Scientist: The target is the zinc-dependent sulfurtransferase SufU, with this sequence: MSDLYREHILDHYRNPRNYGTLEPRDRSFEDSNPLCGDRVRIDLRLDNGTITDIAFSGRGCAISQASASILTEMVKGQSLDFVKELTADDLLEELGIPISPARRKCALLSLKVLKAAAYGLNEWPE

The starting design is a minibinder, with this sequence: DWKQYTKAERRAQRRGMLEFLERVAEELRRAGFSEAEVKRIAFALFKILLQKLRRGEVTFPLQ

This is the structural model for those sequences.
């Protein structure tokens, strides 16, 4: 059954959820991974600290795009406090496949962008 | 609600889900389904259960 998580990644890559941009939007951030050229943008619509809508766009490898797609599903409808407490390990667990050190930034770029958009963190997530 | 669980509890729940899906796959094979059919059904259930697990709508083992 380890193939289920590989199919999960391919499904989110081929059929990304929440793909696009939001208009209107309350928050937005875009960043890239200079090592591989991945680029992710995340737009947020907020109501009283709750993410009422979210979109992602950009380009990159299957891992970066699937990670962004999965992350938007995890946080849509959640509070900004939920985003603040979300860790790198939480997202990596949701990917469910081994991520090599060389691909760690591919997997975590989406979370970096989300935290920057949500509350201004300018660091790679731990 | 998913955030009411610890990281260890979430990991255990995902493991329980995968164990359940393996048992379903075994039963489908015993019933004569092809490996392609078993994989297709298991993935469809995986997608459903993963979403329900995140929303706290199901726990493993099942009742």
């Amino acid at each position: 059954m380890s193939d289920l998580y590989r199919e999960h990644i391919l499904d989110h890559y081929r059929n990304p959820r929440n793909y696009g941009t939001l208009e209107p939007r309350d928050r937005s951030f875009e960043d890239s991974n200079p090592l591989c050229g991945d680029r992710v943008r995340i737009d947020l619509r907020l109501d009283n600290g709750t993410i009422t809508d979210i979109a992602f766009s950009g380009r990159g490898c299957a891992i970066s795009q699937a990670s962004a797609s999965i992350l938007t599903e995890m946080v849509k409808g959640q509070s900004l406090d939920f985003v603040k407490e979300l860790t790198a390990d939480d997202l990596l667990e949701e990917l469910g496949i081994p991520i090599s050190p060389a691909r760690r930034k591919c997997a975590l770029l989406s979370l970096k962008v989300l935290k920057a958009a949500a509350y201004g963190l300018n660091e790679w997530p731990e | 609600d998913w955030k009411q669980y610890t990281k260890a509890e979430r990991r255990a729940q995902r493991r329980g889900m995968l164990e359940f899906l393996e048992r379903v796959a075994e039963e489908l094979r015993r019933a004569g389904f092809s490996e392609a059919e078993v994989k297709r059904i298991a993935f469809a259930l995986f997608k459903i259960l993963l979403q329900k697990l995140r929303r706290g709508e199901v726990t493993f083992p099942l009742q």

Colleague: Every structure and binding effect we discuss is predicted by computation, with nothing measured in a laboratory.

Scientist: The first design puts F46Y into the binder's second helix. What does the phenylalanine touch, and what happens?

Colleague: F46 rests against the target's L4, Y5 and H8, all in a helix. With tyrosine, the modelled interaction gets much weaker, and no bound arrangement can be predicted with confidence. The only addition is a hydroxyl, so I infer that this spot lacks either room for it or a partner to make up for the water it would shed.

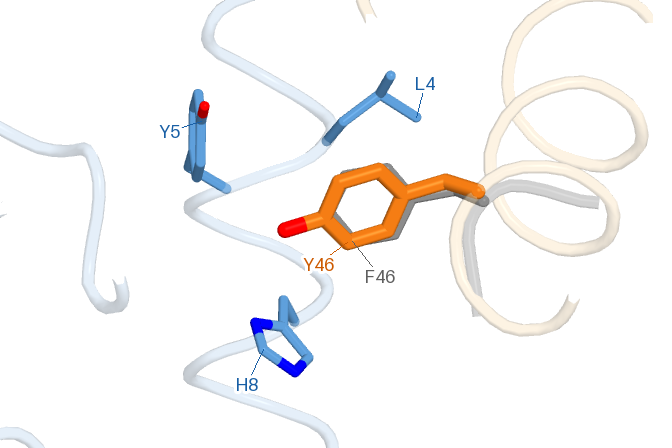
F46Y beside the target's L4, Y5 and H8, with the old side chain in gray, the new one in orange and target residues in blue. Only one of the repeated predictions is pictured each time, with dashes for its possible hydrogen bonds; the text counts only contacts that most of the models share.

Scientist: What about F43K, one turn earlier in that helix?

Colleague: F43 lies across the target's L4, E7, H8 and D11. Lysine weakens the modelled interaction greatly, leaving the binder's placement uncertain. A positive charge might seem suited to E7 and D11, but a thin, flexible chain probably cannot replace the broad face of a ring.

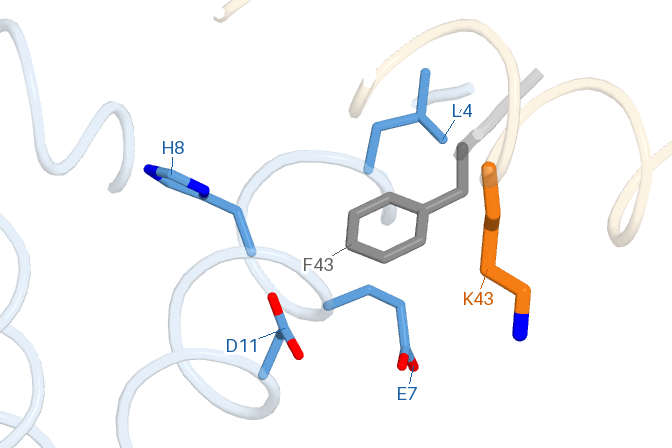
F43K with the target's L4, E7, H8 and D11.

Scientist: Suppose K7N and F46L go in together.

Colleague: K7, in the binder's first helix, has no lasting contact with the target, while F46 covers L4, Y5 and H8. The pair gives a weaker modelled interaction. N7 hydrogen bonds to the target's D90 and touches E93, and the binder's A42 meets L4, but L46 holds on to L4 alone. Losing Y5 and H8 is a plausible cause, though the two substitutions cannot be separated here.

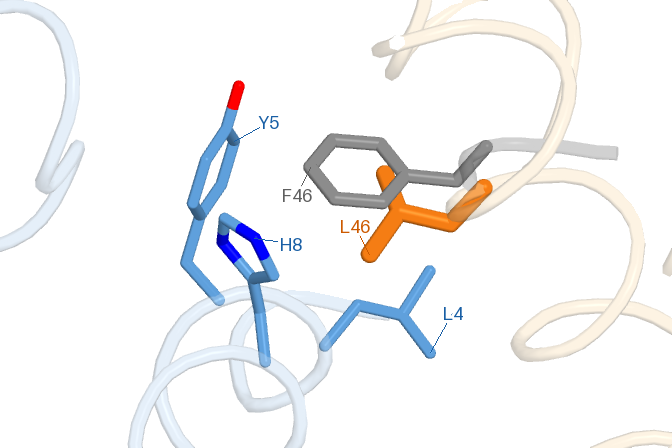
F46L with the target's L4, Y5 and H8.

Scientist: And F46H?

Colleague: That exchanges the ring against the target's L4, Y5 and H8 for a smaller, polar one. The modelled interaction becomes far weaker, and no reliable complex emerges. Being aromatic is apparently insufficient, and the nonpolar surface of phenylalanine seems to matter.

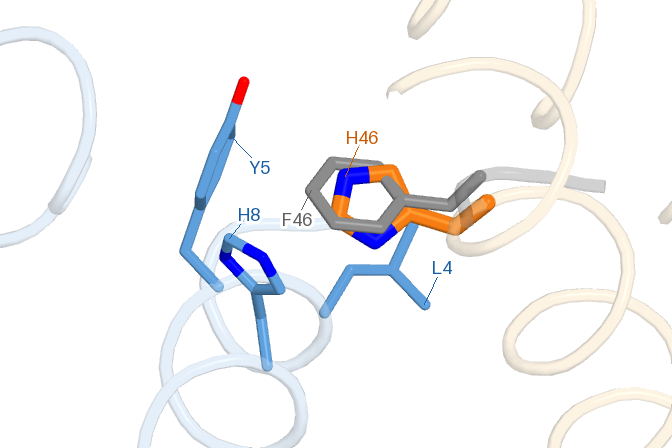
F46H with the target's L4, Y5 and H8.

Scientist: How does F43D do?

Colleague: It replaces the ring spanning the target's L4, E7, H8 and D11, and brings a large weakening of the modelled interaction. D43 touches only E7, putting like charges close together. The binder's K39 and K47 gain salt bridges to E7 and D11 respectively, while its K3 leaves the target's F82. Repulsion and lost packing probably outweigh the new charge pairs.

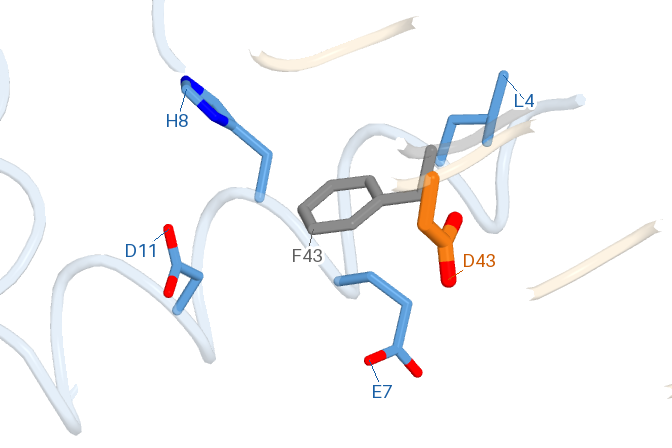
F43D with the target's L4, E7, H8 and D11.

Scientist: What happens with F43L?

Colleague: The same ring over the target's L4, E7, H8 and D11 gives way to a branched, nonpolar side chain. The modelled interaction is much weaker. L43 reaches only E7, which suggests that this position needs a ring's length and flat shape, beyond mere hydrophobicity.

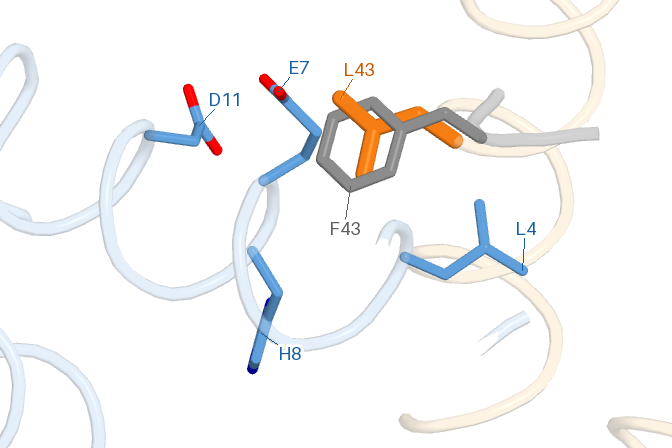
F43L with the target's L4, E7, H8 and D11.

Scientist: Take K7R next.

Colleague: The binder's K7 has no regular partner on the target. With arginine, the modelled interaction is essentially unchanged, so the starting design remains the parent sequence. R7 does lie against the target's D89 and E93 and forms salt bridges with both. Such pairs may gain little on an exposed surface, where water competes for the charges.

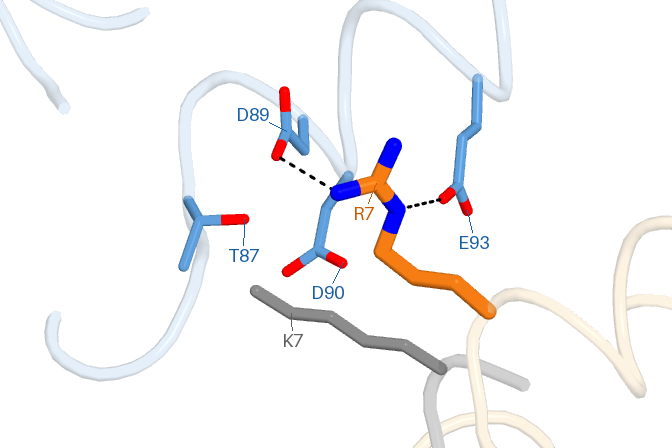
K7R with the target's T87, D89, D90 and E93.

Scientist: What does L50P do?

Colleague: L50, in the binder's second helix, leans on the target's H8. Proline makes the modelled interaction far weaker. P50 keeps no stable contact, and although the binder's L21 picks up the target's M1, K3 loses F82 and R10 loses its salt bridge to D90. Proline cannot donate a backbone hydrogen bond, so a distorted helix could explain these distant changes.

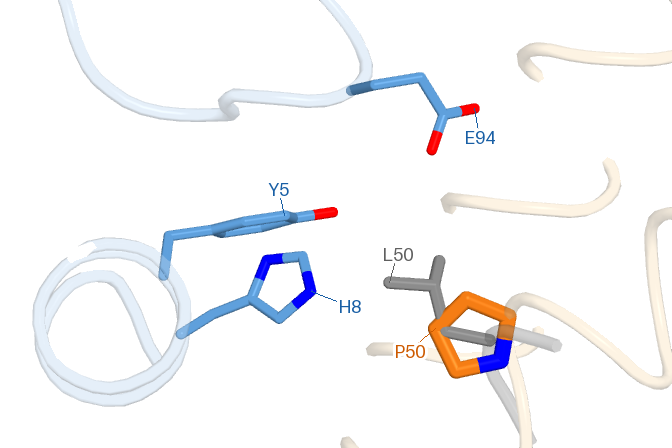
L50P with the target's Y5, H8 and E94.

Scientist: And F43Y?

Colleague: This adds a hydroxyl to the ring lying on the target's L4, E7, H8 and D11. The modelled interaction gets stronger, and this design becomes the parent sequence. Y43 preserves that packing and adds a hydrogen bond to D11. The likely advantage is that it keeps the ring that lysine, aspartate and leucine lack, while its hydroxyl finds an acceptor.

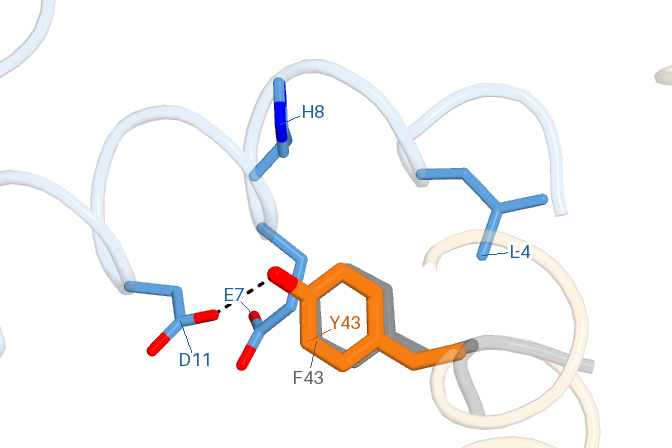
F43Y with the target's L4, E7, H8 and D11.

Scientist: With Y43 in place, what about Q51R?

Colleague: Q51, in the binder's second helix, only grazes the target's E73 in this parent sequence. The modelled interaction stays about the same, and the substitution is not kept. R51 settles on no partner, and the binder's R54 loses a salt bridge to E73. Having an acidic residue nearby does not guarantee that arginine will pair with it.

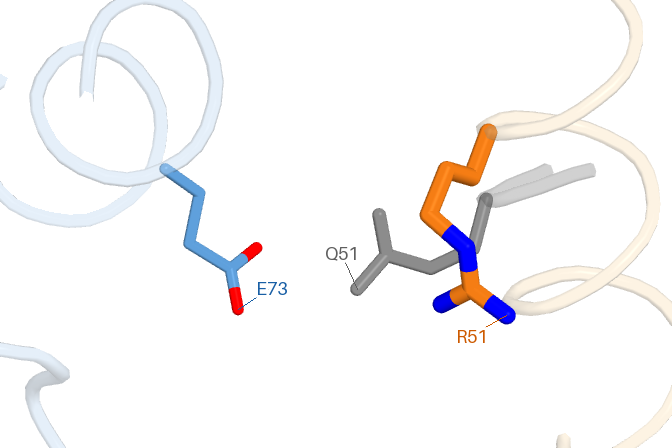
Q51R with the target's E73.

Scientist: What follows from Y43Q?

Colleague: Y43 covers the target's L4, E7, H8 and D11 and hydrogen bonds to D11. A much weaker modelled interaction results, without a trustworthy position for the binder. Glutamine can donate hydrogen bonds too, so the tyrosine hydroxyl probably helps only as an addition to the ring's packing.

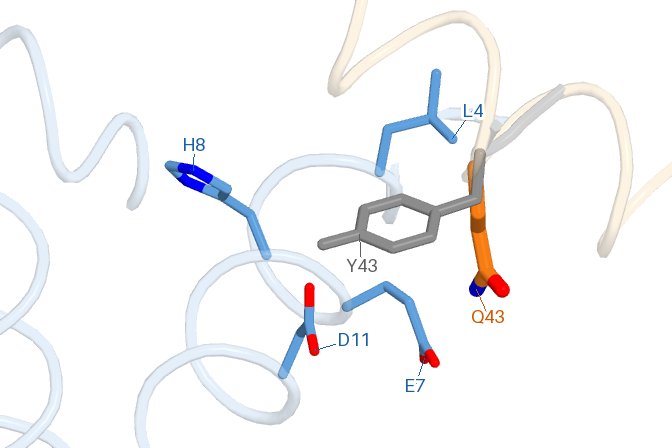
Y43Q laid onto the parent sequence's bound arrangement, with the target's L4, E7, H8 and D11.

Scientist: How about F46W?

Colleague: That puts a larger ring system where F46 meets the target's L4, Y5 and H8. The modelled interaction weakens sharply, and how the chains fit together becomes uncertain. Tryptophan may be too bulky. Taken with tyrosine, histidine and the design containing leucine, this points to a snug, nonpolar site that matches phenylalanine closely.

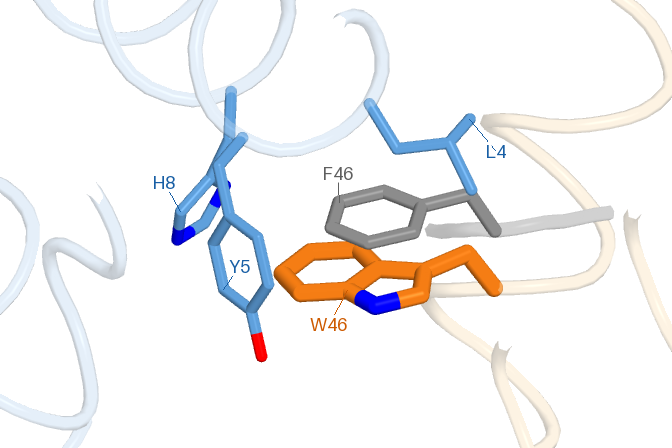
F46W with the target's L4, Y5 and H8.

Scientist: Now consider R14P together with Y43Q.

Colleague: R14, in the binder's first helix, rests on the target's E93 and forms salt bridges with E93 and E94. Y43 lies over L4, E7, H8 and D11, with its hydrogen bond to D11. The modelled interaction is far weaker, with no dependable bound structure. Proline removes a charge and may disturb the helix, but Y43Q already causes a large loss alone, so we learn little about position 14.

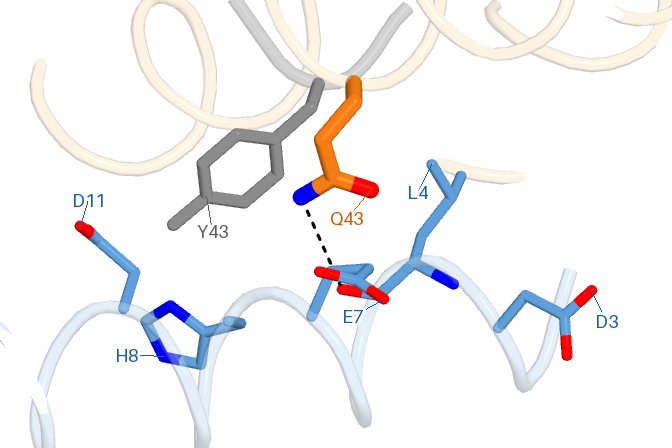
Y43Q with the target's D3, L4, E7, H8 and D11.

Scientist: What does K47Y give?

Colleague: K47, in the binder's second helix, only brushes the target's D11 and R17. Tyrosine strengthens the modelled interaction and joins Y43 in the parent sequence. Y47 sits against the target's H8, H12 and loop residue R17, and hydrogen bonds to R17 and E73. The binder's Q51 also regains the hydrogen bond to E73 that it has in the starting design. A neutral ring with a polar tip probably suits this patch because it can pack on histidines while bonding to residues of either charge.

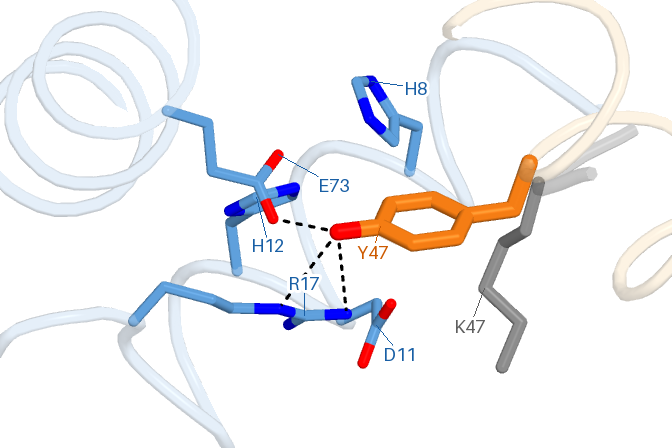
K47Y with the target's H8, D11, H12, R17 and E73.

Scientist: And Y47R combined with Q51Y?

Colleague: Y47 has that packing on the target's H8, H12 and R17 and those hydrogen bonds to R17 and E73, while Q51 bonds to E73. Together the substitutions leave the modelled interaction weaker. R47 forms a salt bridge with D11 but sits near the like charge of R17. Y51 finds no lasting contact, and the binder's W2 comes away from the target's L86. Giving up the Y47 network probably contributes, though either substitution could be responsible.

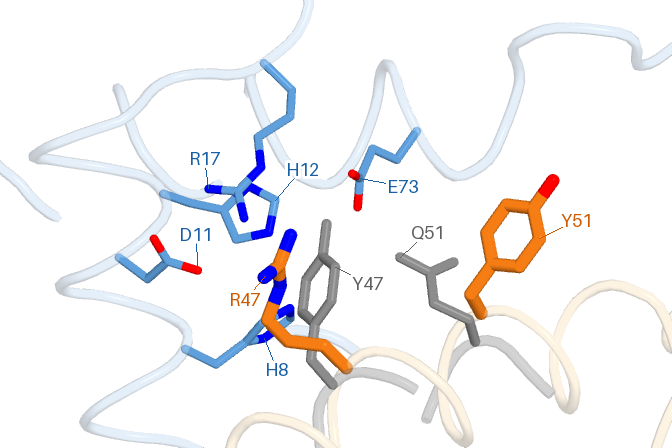
Y47R and Q51Y with the target's H8, D11, H12, R17 and E73.

Scientist: What about R11E with Q51R?

Colleague: R11, in the binder's first helix, makes no consistent target contact, and Q51 hydrogen bonds to the target's E73. This time the modelled interaction gets stronger, and both substitutions enter the parent sequence. E11 has no regular contact either. R51, however, hydrogen bonds to the target's H8 and H12 and forms a salt bridge with E73, and Y47 gains a hydrogen bond to H12. Meanwhile the binder's K7 and R10 lose salt bridges to D89 and D90 respectively, and R54 no longer packs against E94.

Since Q51R makes no clear difference when position 47 is lysine, Y47 may help hold the arginine in place. R11E is never tried alone, though, so neither substitution can take the credit.

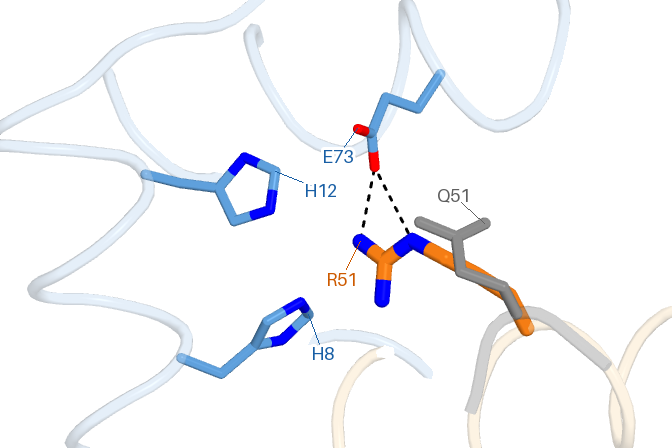
Q51R with the target's H8, H12 and E73.

Scientist: How does L21R fare?

Colleague: L21, in the binder's first helix, makes only glancing contact with the target's L4. The modelled interaction turns much weaker, and the complex cannot be placed confidently. So light a contact does not explain that. Leucine may support the packing of the binder's own helices, or arginine may bring a charge into nonpolar surroundings.

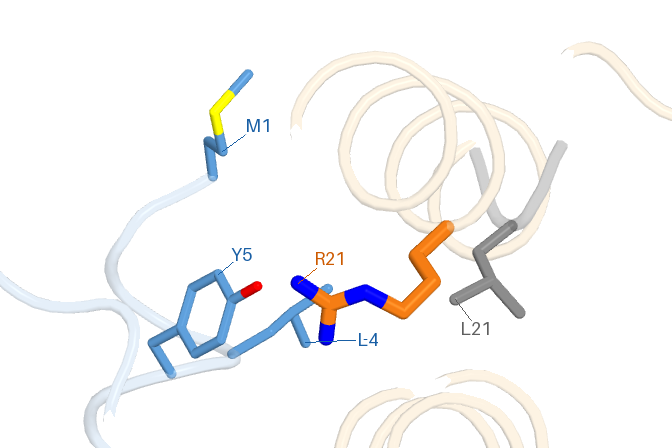
L21R with the target's M1, L4 and Y5.

Scientist: Which design is best overall?

Colleague: The one carrying R11E, F43Y, K47Y and Q51R. Its modelled interaction is much stronger than the starting design's, and its interface is predicted with confidence. Its sequence is: DWKQYTKAEREAQRRGMLEFLERVAEELRRAGFSEAEVKRIAYALFYILLRKLRRGEVTFPLQ

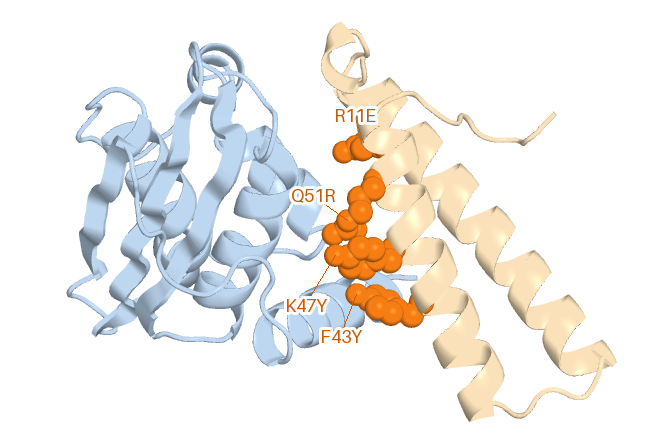
The whole final complex, with the target in pale blue, the binder in pale orange and side chains that differ from the start as orange spheres.

Scientist: So what does this target want from a binder?

Colleague: The predictions favor a binder helix that lays aromatic rings along the target's helix from L4 to H12. Position 46 prefers phenylalanine, against L4, Y5 and H8. Position 43 needs a ring, preferably tyrosine, whose hydroxyl reaches D11. Tyrosine at 47 links H8, H12, R17 and E73, and arginine at 51 can join that network, though its gain appears only alongside Y47 and E11.

Around this core, the binder's L18, E22 and L50 cover the target's Y5 and M1, while K3, R10 and R54 pair with the acidic D90, E93 and E94. Adding salt bridges on that side through position 7 brings no predicted gain. The predictions argue against larger or more polar rings at 46, nonaromatic side chains at 43, proline at 50 and arginine in place of the leucine at 21.